Mutating a minibinder against a glutamine synthetase repressor

The target is the glutamine synthetase repressor of Bacillota, a transcriptional regulator of the MerR family.

Target sequence, possibly a single domain: MNHDIPDHMATFPISVVKDLTKLSGRQIRYYEEQGLISPVRNEGNRRMFSLHDIDRLKQIKKLIDQGINIAGIKAMLKD

Starting binder, 77 residues: SEENDKLSEEEYENIANTLVYLLPRVKDPATLQVMKKIGEVLERILKRMRPTPRVKRVLAKVQEIIATLGAILKAMQ

In silico complex, binder last:
């Protein structure tokens, strides 16, 4: 039995992620382009997000709401 | 929107089944809270869909998942 949760398992669609994080699709794509998240594409060419991706986006949303710019966000979310 | 974000009934069922898979495997309260919020989003979406037999079954499953996560999180307080 797998004892670890595969939090990289990309099973959640963008519609769920947008509602959950309160980010727009444009913002989410921007953060993907910045290397902050790594969603995958399914057979239907839809972005699918892991729990790790969702957690990262929630952290980004919190930092944006505090007025932190992209450079600061990247520095704070490194390793 | 800038991408097609509508999903089939089967795809929503697959997401609900993923939450069922994760329920006994996730112990972290913060992660369980995220899972509960995902369930709540799914519930809202499914309630707006045409209530086919599959949509009704998936909605019931999602509501049970939400209730289970609520009980787990309450017990951890």
């Amino acid at each position: 039995m797998n004892h670890d949760i595969p939090d990289h398992m990309a099973t959640f669609p963008i519609s769920v992620v947008k509602d959950l994080t309160k980010l727009s699709g444009r913002q989410i794509r921007y953060y993907e382009e910045q290397g902050l998240i790594s969603p995958v594409r399914n057979e239907g060419n839809r972005r699918m997000f892991s729990l790790h991706d969702i957690d990262r986006l929630k952290q980004i949303k919190k930092l944006i709401d505090q007025g932190i710019n992209i450079a600061g966000i990247k520095a704070m979310l490194k390793d | 929107s800038e991408e097609n974000d509508k999903l089939s009934e089967e795809e929503y069922e697959n997401i609900a089944n993923t939450l069922v898979y994760l329920l006994p495997r996730v112990k972290d309260p913060a992660t369980l809270q995220v899972m509960k919020k995902i369930g709540e989003v799914l519930e809202r979406i499914l309630k707006r869909m045409r209530p086919t037999p599959r949509v009704k079954r998936v909605l019931a499953k999602v509501q049970e998942i939400i209730a289970t996560l609520g009980a787990i999180l309450k017990a951890m307080q």

The site on the target includes the nonpolar residues F12, P13, V16, L20, L51 and I54, along with polar S15 and charged K18, D19, R46, R47 and K58. The binder meets it with an N-terminal loop and two helices. Each design is made from, and compared with, the best one so far, called the parent. All structures and changes in binding described here are computed predictions, not measurements.

Does V41A+R44W, in the binder's second helix, improve recognition of the target? No, predicted recognition is far worse. In the parent, V41 rests against target V16 and D19, and R44 forms a salt bridge with D19. The mutant cannot be placed reliably on the target. Shrinking the valine and removing the positive charge could each do harm, but this pair cannot separate them.

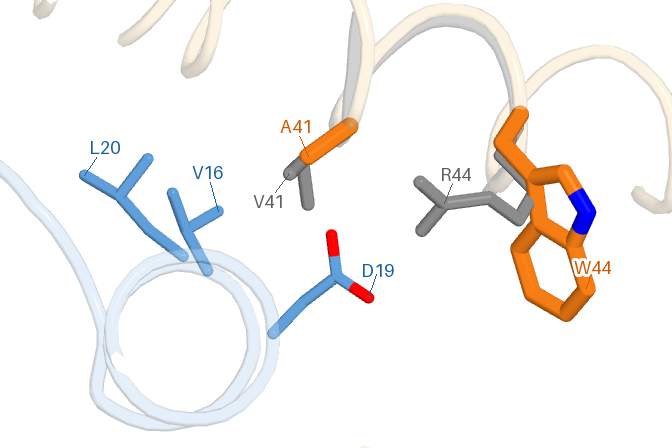
V41A+R44W near target V16, D19 and L20, with old side chains gray, new ones orange and target residues blue. Only one of the repeated predictions is pictured each time, with dashes for its possible hydrogen bonds; the text goes by what most predictions agree on, which may be fewer bonds.

Would E2R, in the binder's N-terminal loop, tighten or loosen the grip on the target? Neither, by prediction. In this pose, neither glutamate nor arginine keeps a steady target contact, which may be why reversing the charge matters so little. The starting design remains the parent.

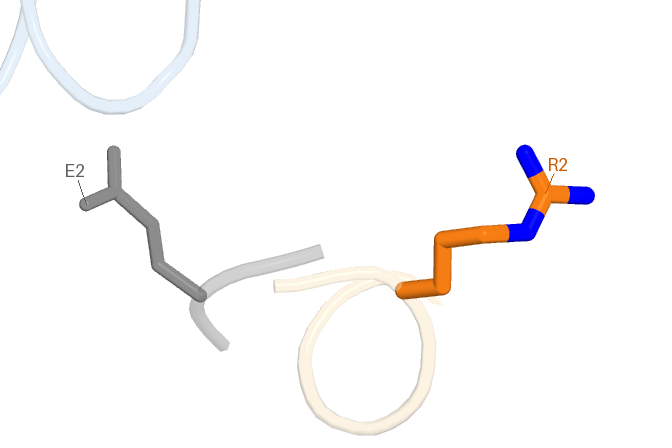
E2R, with the old binder laid onto the new pose and no target residue close enough to draw.

Does D5Y+K37E hurt binding? No, it is predicted to help greatly, and this design becomes the parent. In the loop, D5 touches target S15 and pairs with K18, whereas Y5 lies against target R46. In the second helix, K37 touches target L20, whereas E37 forms a salt bridge with target K58, placing an opposite charge by that lysine.

The pose also shifts. Binder E2 now meets target R46 and R47 and hydrogen-bonds to the R47 backbone, while binder K6 loses its backbone hydrogen bond to R46 and binder I38 leaves target V16. Neither mutation can take the credit alone.

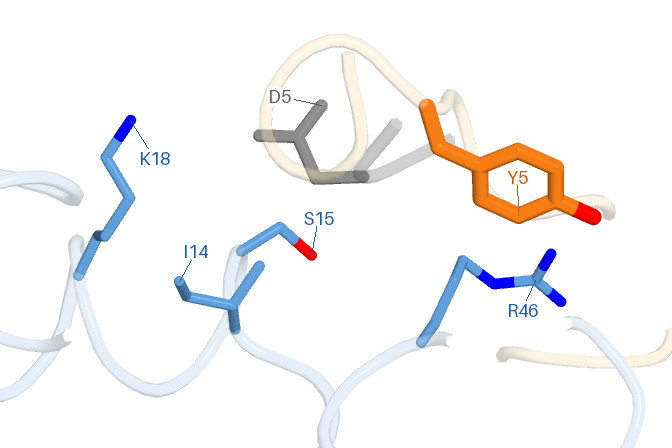
D5Y near target I14, S15, K18 and R46.

Should R25K, in the first helix, go into an affinity-maturation round? It is optional; predicted binding seems unaffected. R25 touches target P6, while lysine keeps the charge but finds no lasting partner. That contact appears to contribute little, and the parent keeps R25.

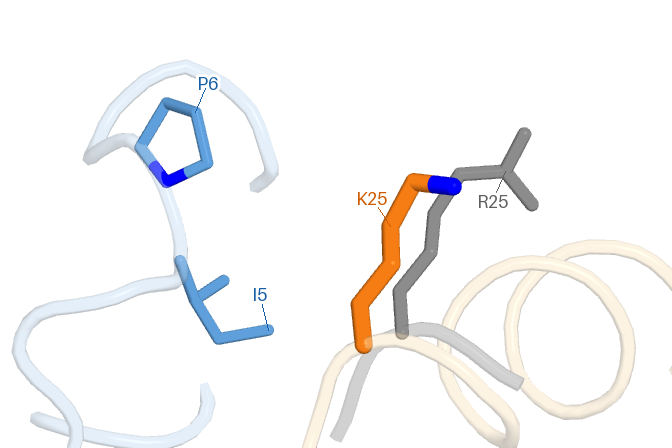
R25K near target I5 and P6.

Does I38Y+L42V, in the second helix, improve recognition? No, modelled recognition worsens sharply. Binder I38 sits against target F12 and L20, and binder L42 only grazes target V16. The mutant has no dependable bound arrangement. A large ring with a hydroxyl may fit this nonpolar patch poorly, though valine, which is less favorable in helices than leucine, may also contribute.

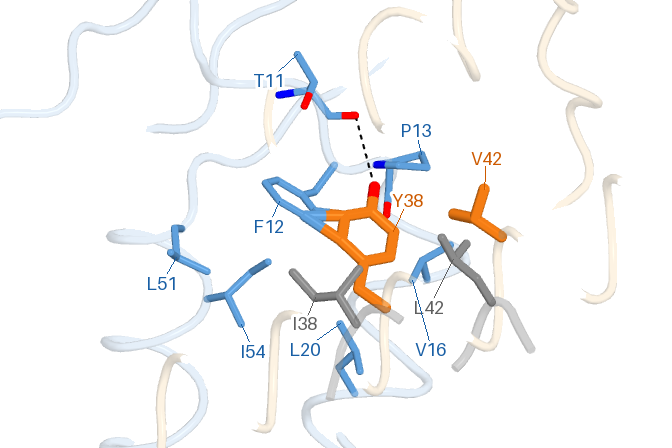
I38Y+L42V near target F12, V16, L20, L51 and I54.

Would I38W alone tighten or loosen the grip? It is predicted to loosen it greatly. Where isoleucine fits against target F12 and L20, tryptophan leaves the binder without a clear placement. Both side chains are hydrophobic, so size and shape are the likely problem. I38 stays.

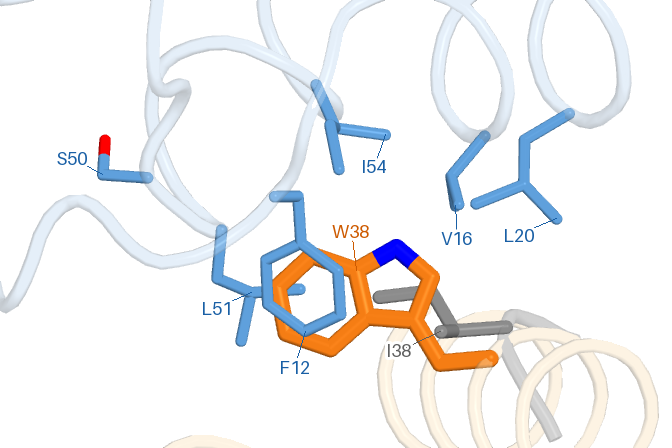
I38W near target F12, V16, L20, L51 and I54.

Does E11W, in the first helix, hurt binding? Yes, predicted binding suffers badly. E11 forms a salt bridge with target R46, and W11 instead leans on target P13. Contacts rearrange along the helix, with binder L19 losing target F12. The new nonpolar contact apparently cannot make up for the lost charge pair and disturbed packing, and E11 is retained.

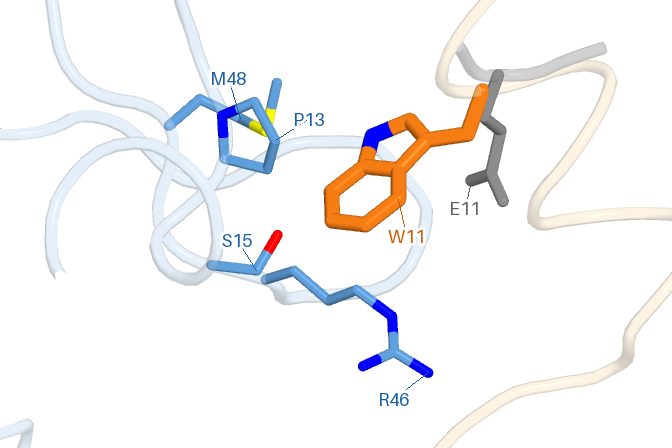
E11W near target P13, S15, R46 and M48.

Should I45Q, in the second helix, go into an affinity-maturation round? Yes; it seems to boost predicted binding, and it joins the parent. I45 has no steady contact with the target, whereas Q45 hydrogen-bonds to target D19 and the backbone of target S15. Glutamine's amide can both donate and accept hydrogen bonds, which probably suits this polar spot. The gain comes despite losses elsewhere, including a salt bridge between binder E3 and target K18.

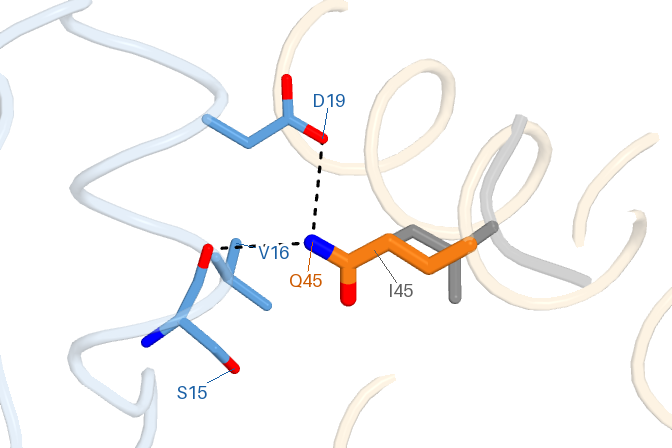
I45Q near target S15, V16 and D19.

Does T18A, in the first helix, improve recognition? No; computed recognition is about the same. T18 only brushes target M9, T11 and F12, and A18 settles against T11. Binder L22 gains target M9, while binder E37 and I38 lose target L20. The threonine side chain seems dispensable, but the parent is unchanged.

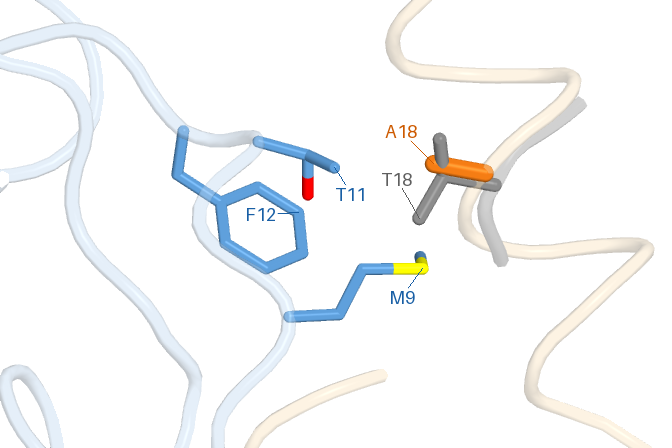
T18A near target M9, T11 and F12.

Would Y21F+E37V tighten or loosen the grip? Loosen it, the prediction says. In the first helix, either ring at position 21 touches target M9. V37 keeps glutamate's contact with target L20 but cannot form its salt bridge with K58, and binder V34 and I38 both lose target I54. The missing charge is a plausible cause, although the pair does not isolate it. Neither mutation is kept.

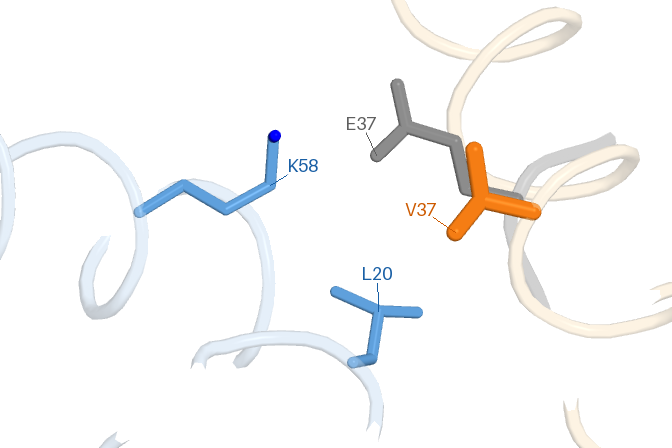
E37V near target L20 and K58.

Does L7W, in the loop, hurt binding? Yes, and the predicted loss is large. L7 rests on target P13, and W7 keeps that contact while also reaching target M48. Elsewhere, however, binder I38 loses target L20 and I54, and binder V34 also loses I54. Accommodating the bulky ring may pull the second helix away from its patch, so an added local contact need not help the whole interface. L7 stays.

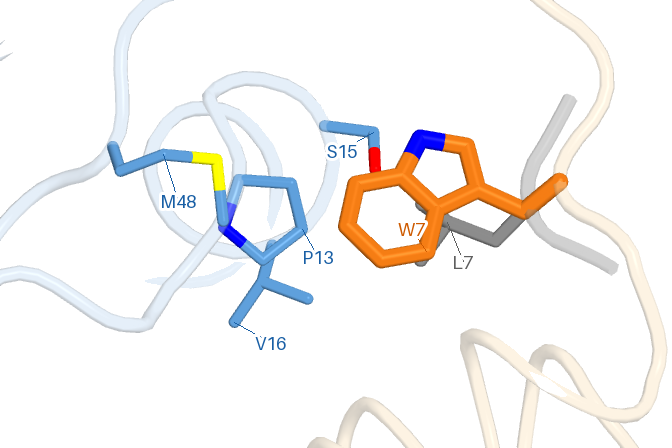
L7W near target P13, S15, V16 and M48.

Should I15L, in the first helix, go into an affinity-maturation round? Yes; binding is expected to improve, and this design becomes the parent. Both side chains lie against target F12 and P13, and elsewhere binder V34 loses its contact with target K58. The contacts do not explain the gain. Leucine branches farther from the backbone and generally favors helices, so it may simply sit more comfortably.

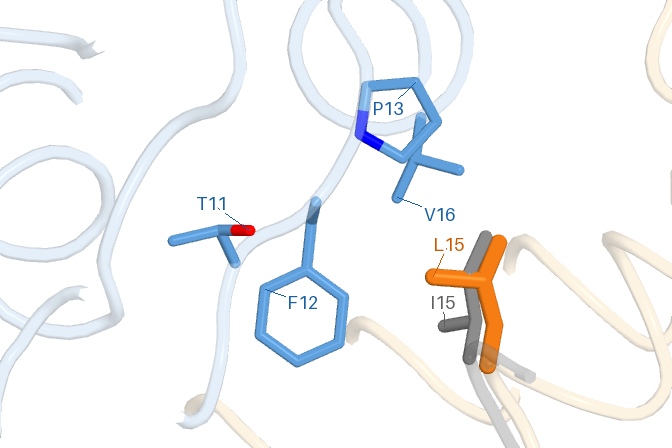
I15L near target T11, F12, P13 and V16.

Does E37Y improve recognition? No, predicted recognition falls steeply. Tyrosine still touches target L20 and K58, but it is neutral, and glutamate's salt bridge with K58 disappears. This single mutation, in agreement with the design containing E37V, suggests that the position needs a negative charge more than added surface. E37 remains.

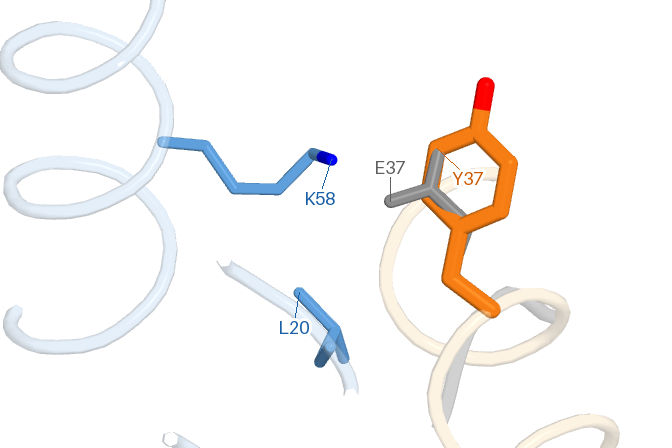
E37Y near target L20 and K58.

Would L15W+I38L tighten or loosen the grip? The modelled grip becomes much looser. W15 keeps the contacts with target F12 and P13 and adds a hydrogen bond to the backbone of target T11. L38 meets target F12, L20 and I54, just as isoleucine does. Yet binder E11 loses its salt bridge with target R46, and binder T18 and L19 lose F12. Tryptophan may displace the first helix, though a cost from I38L cannot be excluded. Both are left out.

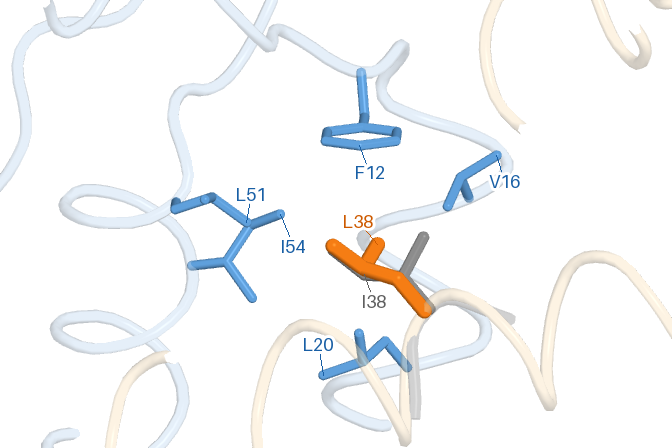
I38L near target F12, V16, L20, L51 and I54.

Does I38V hurt binding? No, predicted binding is essentially unchanged. Valine keeps target F12 and L20 but no longer reaches I54, and binder T18 loses F12. A slightly smaller side chain with the same branching at the beta carbon appears to be tolerated. With no clear gain, the parent keeps I38.

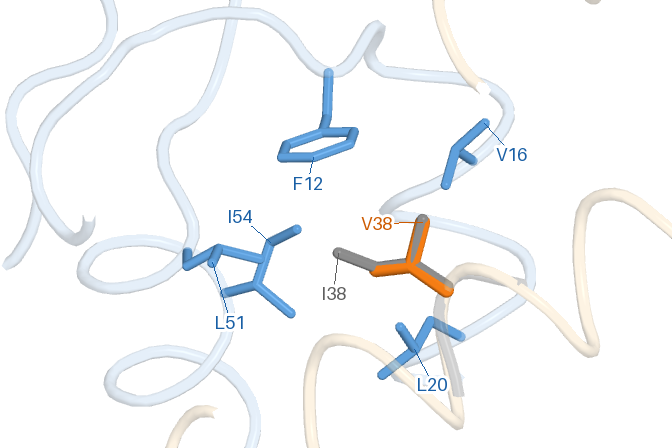
I38V near target F12, V16, L20, L51 and I54.

Should L7R+I38V go into an affinity-maturation round? No; it seems to undermine predicted binding. R7 trades leucine's contact with target P13 for a hydrogen bond to target S15, while V38 again keeps target F12 and L20 and loses I54. Since I38V alone changes little in the same parent, L7R is the likely cause, perhaps because the hydrogen bond is a poor substitute for a nonpolar fit against proline. The parent stands.

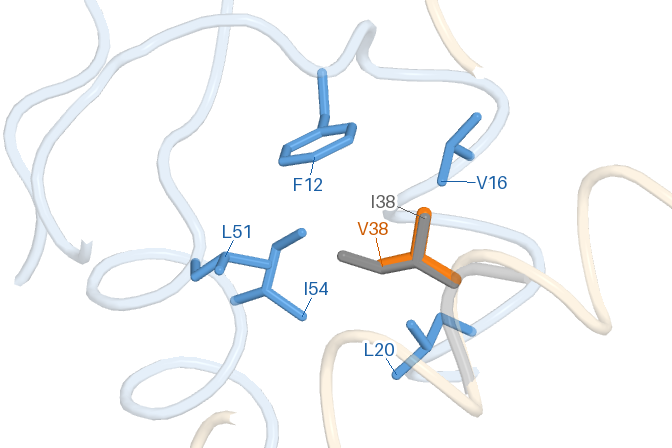
I38V, from L7R+I38V, near target F12, V16, L20, L51 and I54.

The best design overall carries D5Y+I15L+K37E+I45Q. It is predicted to bind far better than the starting design, and its interface is modelled with confidence.

Final binder: SEENYKLSEEEYENLANTLVYLLPRVKDPATLQVMKEIGEVLERQLKRMRPTPRVKRVLAKVQEIIATLGAILKAMQ

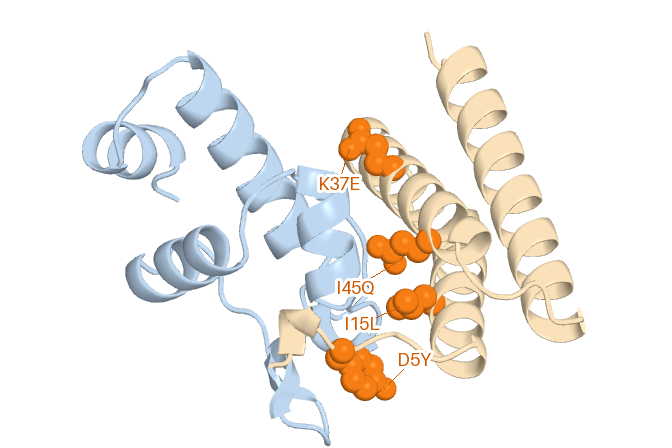
The whole final complex, with the target pale blue, the binder pale orange and the side chains of D5Y+I15L+K37E+I45Q as orange spheres.

Against this target, the predictions favor a nonpolar center built from medium-sized aliphatic side chains. Binder L7 meets target P13, L15 meets target F12 and P13, and isoleucine or valine at 38 meets target F12 and L20. Binder L19 and V41 extend this surface, though neither is tested alone.

Around that center, they favor matched polar partners: binder E11 for target R46, E37 for target K58, and Q45 for target S15 and D19. The best design also sets binder R44 against target D19 and Y5 against target R46, although the evidence for each comes from paired mutations. Binder positions 18 and 25 tolerate the substitutions tried.

The predictions argue against tryptophan at binder positions 7, 11 and 38, and probably against tryptophan at 15 and arginine at 7. They also argue against trading the salt bridges at 11 and 37 for neutral contacts, even when the new side chain still touches the target.